# Designing a nanobody against an Enterobacteriaceae fimbrial protein

The target was a fimbrial protein from Enterobacteriaceae.

Target sequence: MNFGKIPVADFSTTQGTAAAGHKVTKTVQVKCTGMLDENIVYSTFNADPVDSSANMMKVLGNDDVGIMIYDKWDRMVKVTGGKMDMDMGVNNGGAETNSLTFSAAPASATGARPQPGTFEAYATITLEITN

Starting nanobody, numbered sequentially along the chain: QVQLVESGGGLVQAGGSLRLSCAASGRSIKRYPMGWFRQAPGKEREFVAAIFRVDGSTYYADSVKGRFTISRDNAKNTVYLQMNSLKPEDTAVYYCAADKPGGPDLTSPSSYAYWGQGTQVTVSS

Predicted starting complex, target first:
């Protein structure tokens, strides 16, 4: 997932407000086997949070930049174990292709506009099958 | 794949209450976000309420907030709409619906692939 170049001026001076026009959406396909009708799949998002907000993940290389995560319904996702809904595919003999759609957007972590530079971040997405 | 059948509609005086049920068969409702829609004569089908699949959170149209409650009983494979403080403007055919994969918006009828036949609710003044 790559934001490309983001003008510093596109960052809001309001902490946690997504930088205008820089939200990126990703859809990931997940093949599941052995699925029963009552089984469902969802995912859980984990990353290092910004100190002041569980809704924003830290980045490497800039203390003023954070990343907001949104589910397919455009609801904010807690980066400390927040659940994300998935689209359930057609079950064919216990096999399903399920999909995860989520968005990420950079934001000011501190309310300051960040100094120029590169940043990157890492997260874990865990898939769960339940009854 | 899933069949939906609404019940519980009828005639009620303003200020009264009704509970609608949506019995599902063929597939578990755990697999779908579920919604209620309504359509008055000569009007487009409008969103009433939705319930999310995973976290069970709910959304309501502004016109029904605080009066209507959507809920789900996975063991009975049934979705409910409790309607309190009913008004004449709530008069409509009420439809239960199940979301389709990839649907972008729980408030849009186009996000739903499976629909019930509808149940009439009439609120007299």
């Amino acid at each position: 997932m790559n934001f490309g170049k983001i003008p510093v001026a596109d960052f809001s001076t309001t902490q946690g407000t997504a930088a205008a026009g820089h939200k990126v959406t990703k859809t990931v396909q997940v093949k599941c086997t052995g699925m029963l009708d009552e089984n469902i799949v969802y995912s859980t998002f984990n990353a290092d949070p910004v100190d002041s907000s569980a809704n924003m993940m830290k980045v490497l290389g800039n203390d003023d930049v954070g990343i907001m995560i949104y589910d397919k319904w455009d609801r904010m996702v807690k980066v400390t174990g927040g659940k994300m809904d998935m689209d359930m595919g057609v079950n064919n003999g216990g096999a399903e292709t399920n999909s995860l759609t989520f968005s990420a957007a950079p934001a000011s972590a501190t309310g300051a506009r960040p100094q120029p530079g590169t940043f990157e971040a890492y997260a874990t997405i865990t898939l769960e099958i339940t009854n | 794949q899933v069949q939906l059948v609404e019940s519980g509609g009828g005639l009620v005086q303003a200020g009264g209450s009704l509970r609608l049920s949506c019995a599902a068969s063929g597939r578990s409702i755990k697999r779908y976000p579920m919604g209620w829609f309504r359509q008055a004569p000569g009007k487009e089908r409008e969103f009433v309420a939705a319930i999310f699949r995973v976290d069970g959170s709910t959304y309501y149209a502004d016109s029904v907030k605080g009066r209507f409650t959507i809920s789900r009983d996975n063991a009975k494979n049934t979705v409910y709409l409790q309607m309190n403080s009913l008004k004449p403007e709530d008069t409509a055919v009420y439809y239960c619906a199940a979301d389709k994969p990839g649907g972008p918006d729980l408030t849009s009828p186009s996000s739903y692939a499976y629909w019930g036949q509808g149940t009439q609710v009439t609120v007299s003044s």

All structures and binding effects described here came from computation, and none was measured.

## Contacts in the three binding loops

The first variant, R31K/D55H, came out far behind the starting design in the prediction. In CDR1, Arg31 had hydrogen-bonded to the backbone of target Leu36, Asp37 and Asn39 and formed a salt bridge with target Glu96. In CDR2, Asp55 had paired with target Arg75. Lysine keeps arginine's charge but lacks its broad, hydrogen-bonding guanidinium group, and histidine cannot supply aspartate's negative charge. Either change could have been responsible, and the variant could not be placed reliably on the target. The starting design remained the reference, the best design so far.

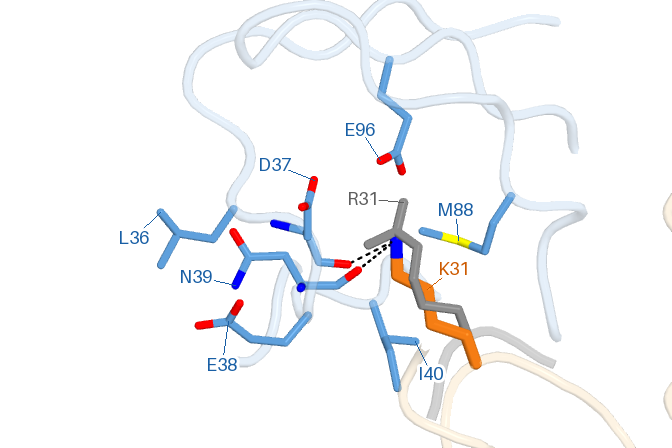
The R31K change near target Leu36, Asp37, Asn39 and Glu96, with the old side chain in gray, the new one in orange and target residues in blue. Here and below, any dashes link polar atoms that lie close in one sampled model; the discussion ignores those that don't recur across predictions.

With P104R in CDR3, predicted affinity increased. Pro104 had only grazed target Lys72 and Trp73, whereas arginine formed a salt bridge with target Asp87, hydrogen-bonded to target Thr101 and lay against Lys72. The new contacts apparently outweighed the like charges brought together, Arg104 near Lys72 and binder Asp99 near Asp87. This variant became the reference.

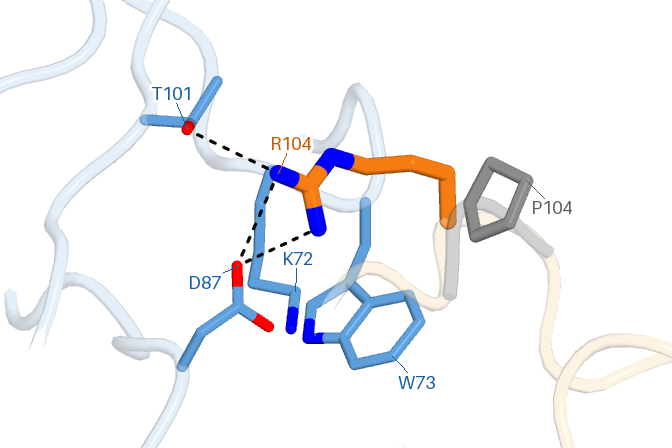
The P104R change with target Lys72, Trp73, Asp87 and Thr101.

K30S, in CDR1, was predicted to be tolerated, ranking about level with the reference. Lys30 had hydrogen-bonded to the backbone of target Glu38 and Asn131, and serine kept only the link to Glu38. Binder Arg31 and Arg53 lost some backbone bonding, while Arg31 gained a salt bridge with target Asp37. A long, positive side chain thus seemed dispensable here, but the change was not adopted.

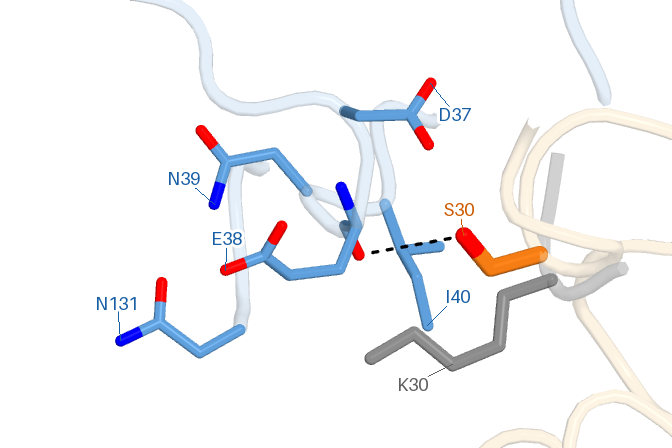
The K30S change with target Glu38, Ile40 and Asn131.

The pair V54I/G103S ranked higher in the prediction and became the reference. In CDR2, Ile54 rested against target Tyr42, Lys83 and Asp85, as valine had. In CDR3, Ser103 preserved glycine's backbone hydrogen bond to target Lys72, and binder Asp99 no longer sat close to target Asp87. The larger isoleucine may have filled its site better, or serine may have steadied the loop, but neither was tested alone.

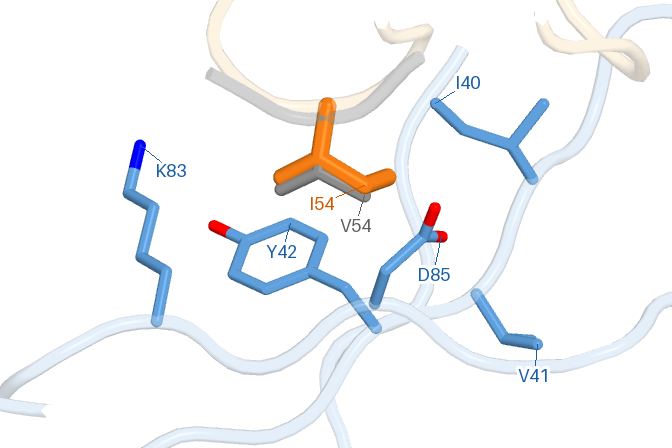
The V54I change with target Tyr42, Lys83 and Asp85.

S103K brought a predicted loss and was discarded. The backbone hydrogen bond from position 103 to target Lys72 disappeared, and the new lysine made only glancing contact with Lys72 and Trp73. Since glycine and serine had both supported that bond, a long, positive side chain probably fitted poorly beside the target's own lysine.

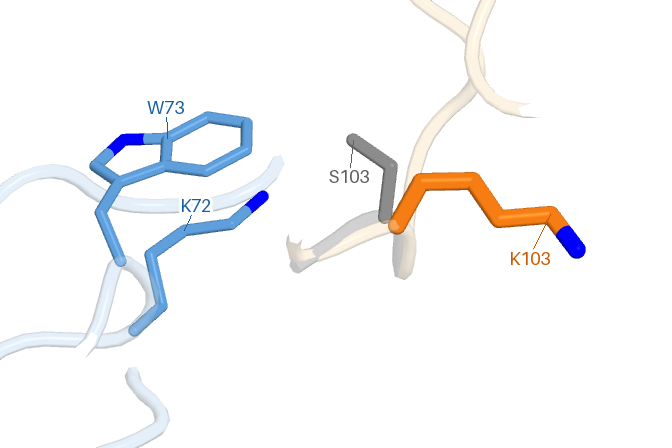
The S103K change with target Lys72 and Trp73.

## CDR1, CDR2 and the target's acidic loops

Predicted affinity decreased sharply with R31L/F52L/R53I, which was set aside. Leu31 could reproduce neither arginine's backbone hydrogen bonds nor its salt bridge with target Glu96. In CDR2, Arg53 had bonded to the backbone of target Val41 and Met86 and paired with Asp85, whereas isoleucine merely leaned on target Ile40. Leu52 kept phenylalanine's contact with target Trp73 but not with Arg75. Removing both arginines from an acidic surface was the likeliest cause, although the changes were not separated.

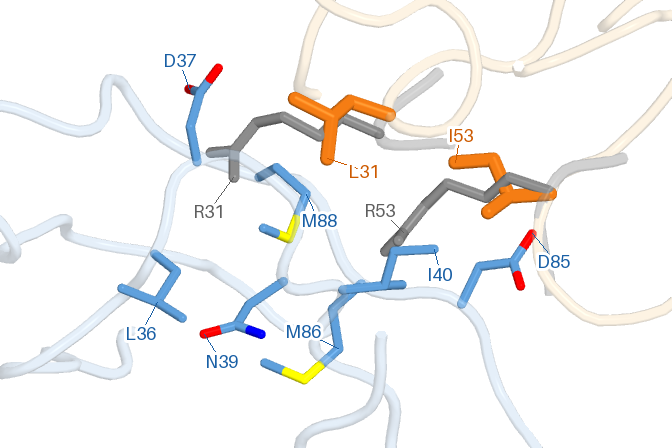
The R31L and R53I changes with target Asp37, Asn39, Ile40, Asp85 and Met86.

R27K/F52I/G102S also came out far behind in the prediction, leaving the reference unchanged. In this comparison, arginine and lysine at CDR1 position 27 both only brushed target Asp37 and Asn91. In CDR3, Ser102 retained glycine's backbone hydrogen bond to target Asp87. Ile52 still touched target Trp73 but lost Arg75, which gained a hydrogen bond from binder Tyr59. These modest differences did not explain so large a loss.

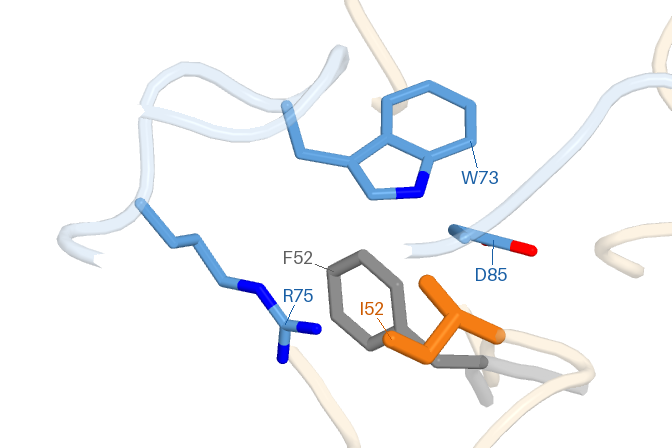
The F52I change with target Trp73, Arg75 and Asp85.

K30V made little difference to predicted affinity and was not kept at this stage. Valine gave up lysine's hydrogen bonds to the backbone of target Glu38 and Asn131 but still nestled against Glu38 and Ile40. Binder Arg31 traded a backbone bond with target Asn39 for one with Gly89. Like the earlier serine, valine suggested that the charge at position 30 contributed little overall.

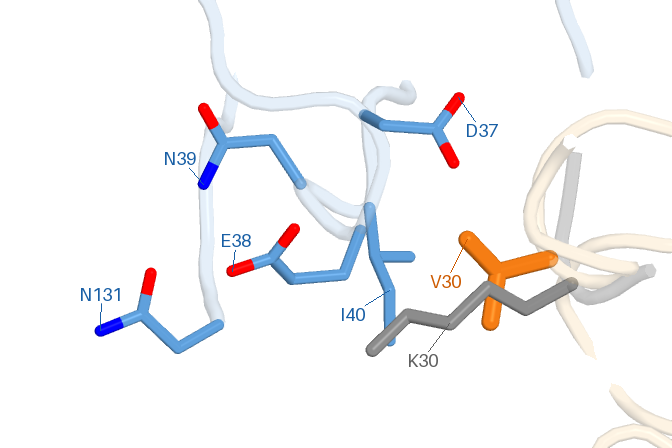
The K30V change with target Glu38, Ile40 and Asn131.

## Around target Trp73 and its neighbors

The combination K30V/F52L/D99M was predicted to be advantageous and became the reference. Val30 behaved as before, and Leu52 touched target Trp73 without reaching Arg75. In CDR3, Asp99 had hardly engaged the target, whereas methionine settled against Trp73. Binder Arg104 also gained a hydrogen bond to the backbone of target Lys72. A flexible, nonpolar side chain suits an indole ring better than a carboxylate does, making Met99 a plausible source of the gain. K30V alone had been neutral, but the effects of F52L and D99M could not be told apart.

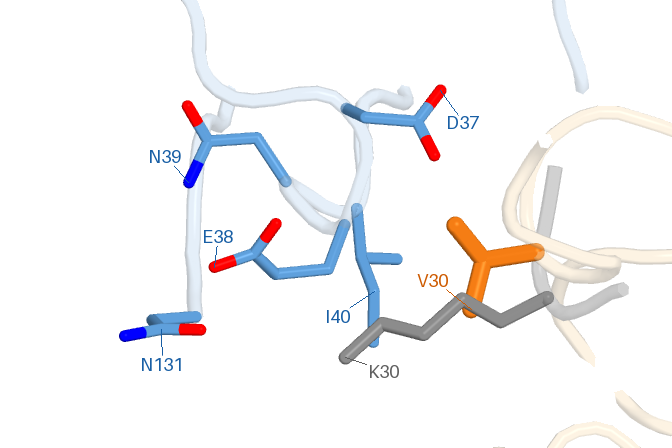
The K30V change with target Glu38, Asn39, Ile40 and Asn131.

L52I/Y59S ranked lower in the prediction and was dropped. Isoleucine, like leucine, lay against target Trp73. In CDR2, Tyr59 had made only marginal contact with target Arg75, and serine made no lasting contact at all. The clearest loss occurred in CDR3, where Arg104 gave up its salt bridge with target Asp87 and its packing against Lys72, suggesting an indirect effect of one or both changes.

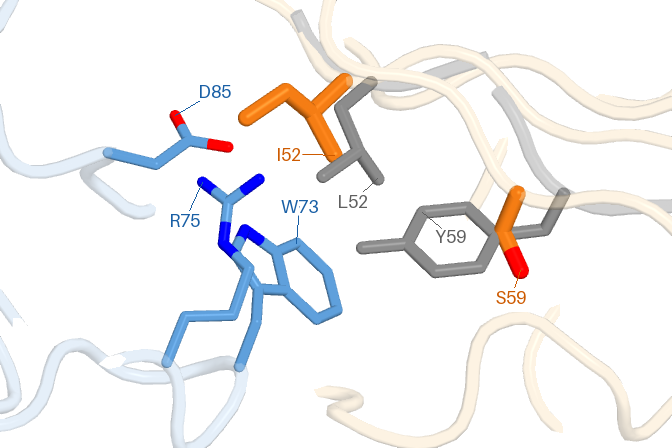
The L52I and Y59S changes with target Trp73, Arg75 and Asp85.

R31Y/L106Y produced a large predicted loss and was not carried forward. Tyr31 touched target Asp37 and Met88 and hydrogen-bonded to Asn91 and Glu96, but a neutral ring could not replace arginine's salt bridges with Asp37 and Glu96. Binder Arg27 also lost a salt bridge with Asp37, which it had formed in this reference. In CDR3, Leu106 had rested on target Trp73, while the bulkier tyrosine found no stable partner. Both sites lost contacts, so neither could be singled out.

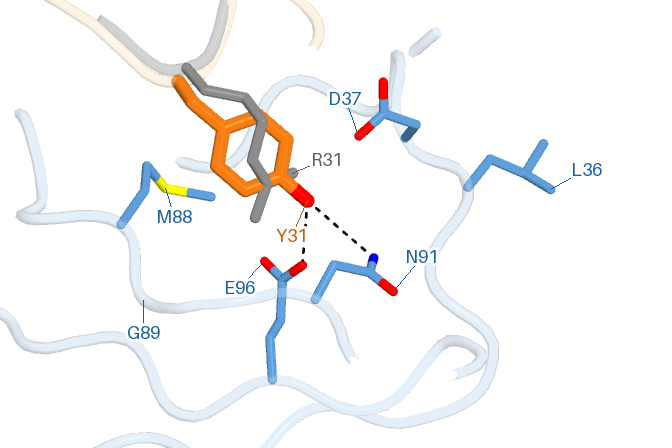
The R31Y change with target Asp37, Met88, Asn91 and Glu96.

## The CDR2 side chains

L52Q/R53K/I54F was predicted to be severely damaging, and the reference stood. No dependable bound arrangement emerged, so only the old contacts offered clues. Glutamine put a polar group where leucine had met target Trp73, and phenylalanine added bulk where isoleucine had fitted against target Tyr42 and Asp85. Lysine was probably less able than Arg53 to pair with Asp85 while also bonding to the backbone of target Val41 and Met86.

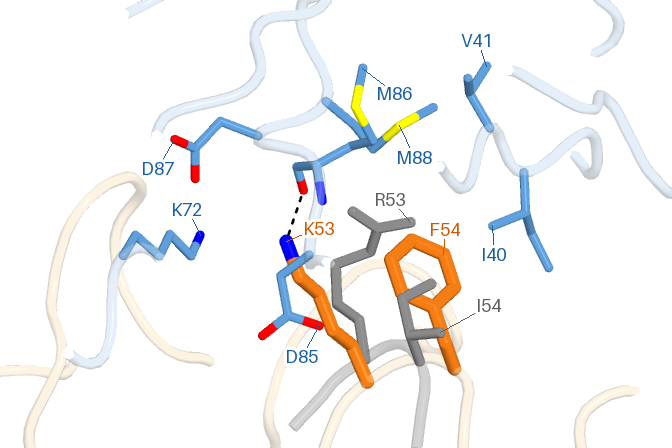
The R53K and I54F changes with target Val41, Asp85, Met86 and Met88.

R27T/R53K/D55N likewise ranked far lower in the prediction and was rejected. Again the position of the binder was uncertain. Threonine and asparagine removed the charges that had paired Arg27 with target Asp37 and Asp55 with target Arg75. R53K was shared with the preceding variant, which cast suspicion on it without establishing it as the cause.

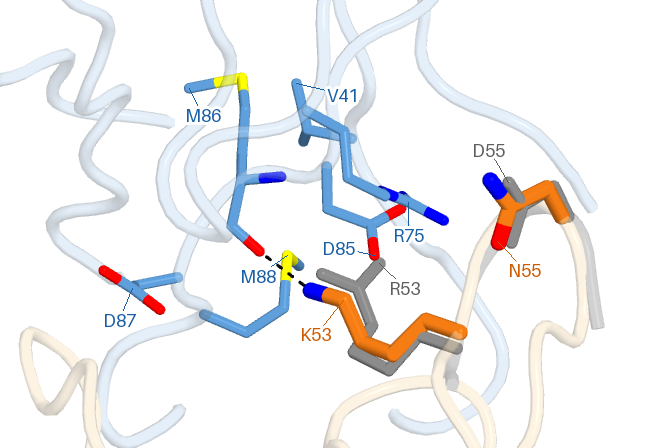
The R53K and D55N changes with target Val41, Arg75, Asp85 and Met86.

L52I on its own came out behind in the prediction, so leucine stayed. Contact with target Trp73 persisted, but the salt bridges from binder Arg27 to target Asp37 and from binder Arg104 to target Asp87 were lost. Isoleucine branches closer to the backbone than leucine and may have shifted how the binder sat. The result showed that L52I could incur a predicted loss without Y59S.

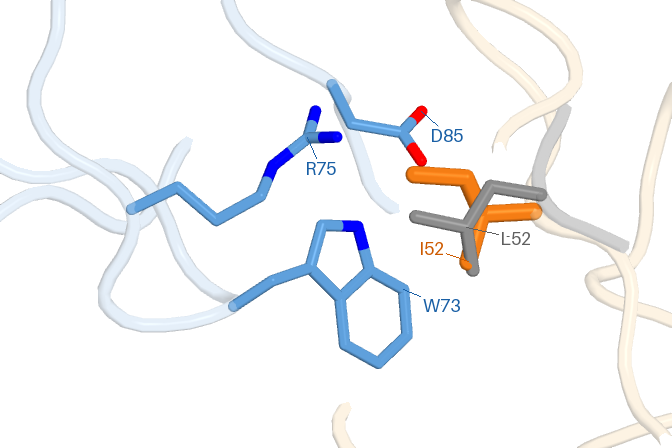
The L52I change with target Trp73, Arg75 and Asp85.

## CDR3 beside target Asp87

With V30S/I54V/R104P, predicted affinity fell steeply, and the variant was abandoned. Ser30 still touched target Ile40 and bonded to the backbone of Glu38, while Val54 kept isoleucine's contacts with target Tyr42 and Asp85. Pro104, however, only skimmed target Trp73, forfeiting arginine's salt bridge with Asp87 and its contacts with Lys72. Because P104R alone had given a predicted gain, its reversal probably explained much of the loss.

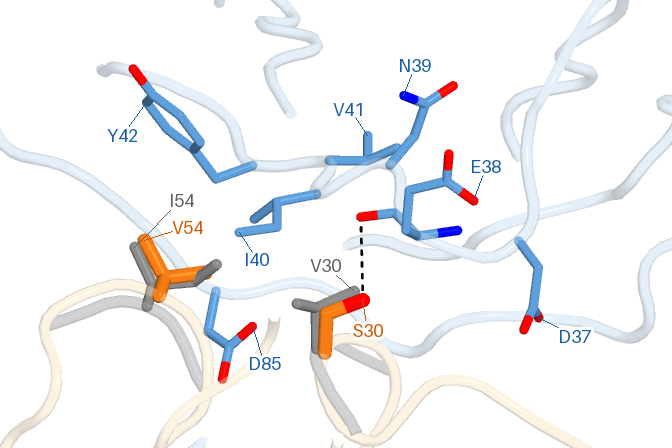
The I54V and V30S changes with target Glu38, Ile40, Tyr42 and Asp85.

G102N left predicted affinity essentially unchanged and was not adopted. Asparagine preserved glycine's backbone hydrogen bond to target Asp87, added packing against that residue and hydrogen-bonded to target Ser99. The extra contacts brought no evident benefit, perhaps because burying and ordering a polar side chain carries its own cost.

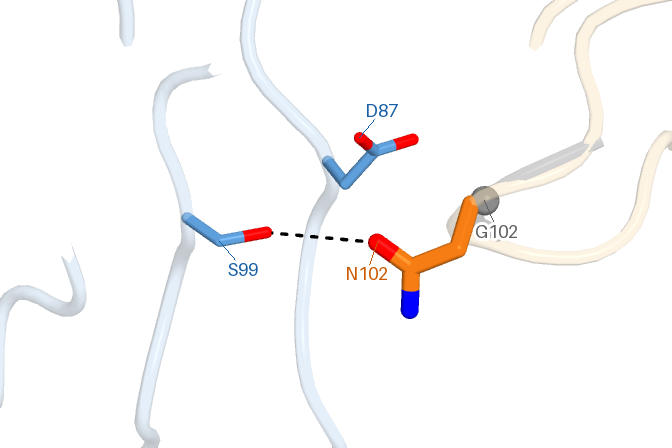
The G102N change with target Asp87 and Ser99.

## The complete interface

The best design carried K30V/F52L/V54I/D99M/G103S/P104R. It ranked far higher than the starting nanobody in the prediction, and its interface was modelled with confidence.

Final sequence: QVQLVESGGGLVQAGGSLRLSCAASGRSIVRYPMGWFRQAPGKEREFVAAILRIDGSTYYADSVKGRFTISRDNAKNTVYLQMNSLKPEDTAVYYCAAMKPGSRDLTSPSSYAYWGQGTQVTVSS

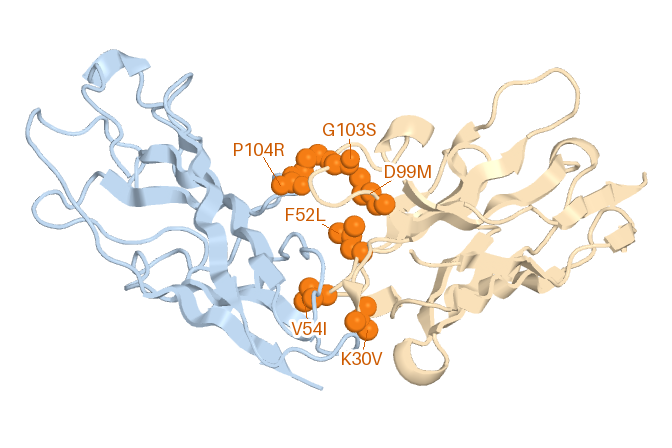
The final complex, with the target in pale blue, the binder in pale orange and the side chains that differ from the start as orange spheres.

The predictions favored arginines directed at the target's acidic residues: Arg31 at Asp37 and Glu96, Arg53 at Asp85, and Arg104 at Asp87, each also bonding to target backbone. Only Arg104 was supported by an isolated change, but every variant that replaced Arg31 or Arg53, even with lysine, ranked far lower. Binder Arg27 added a salt bridge with target Asp37, while binder Asp55 and Ser57 complemented target Arg75.

Around target Trp73, the predictions favored a nonpolar cluster of binder Pro33, Leu52, Met99 and Leu106, with Ile54 nearby against target Tyr42. Position 30 accepted lysine, serine or valine, and position 102 accepted glycine or asparagine. The changes to avoid on their own evidence were isoleucine in place of Leu52 and lysine at position 103. Results from combined changes also argued against removing the charge of Asp55 or putting bulky aromatic side chains at positions 54 and 106.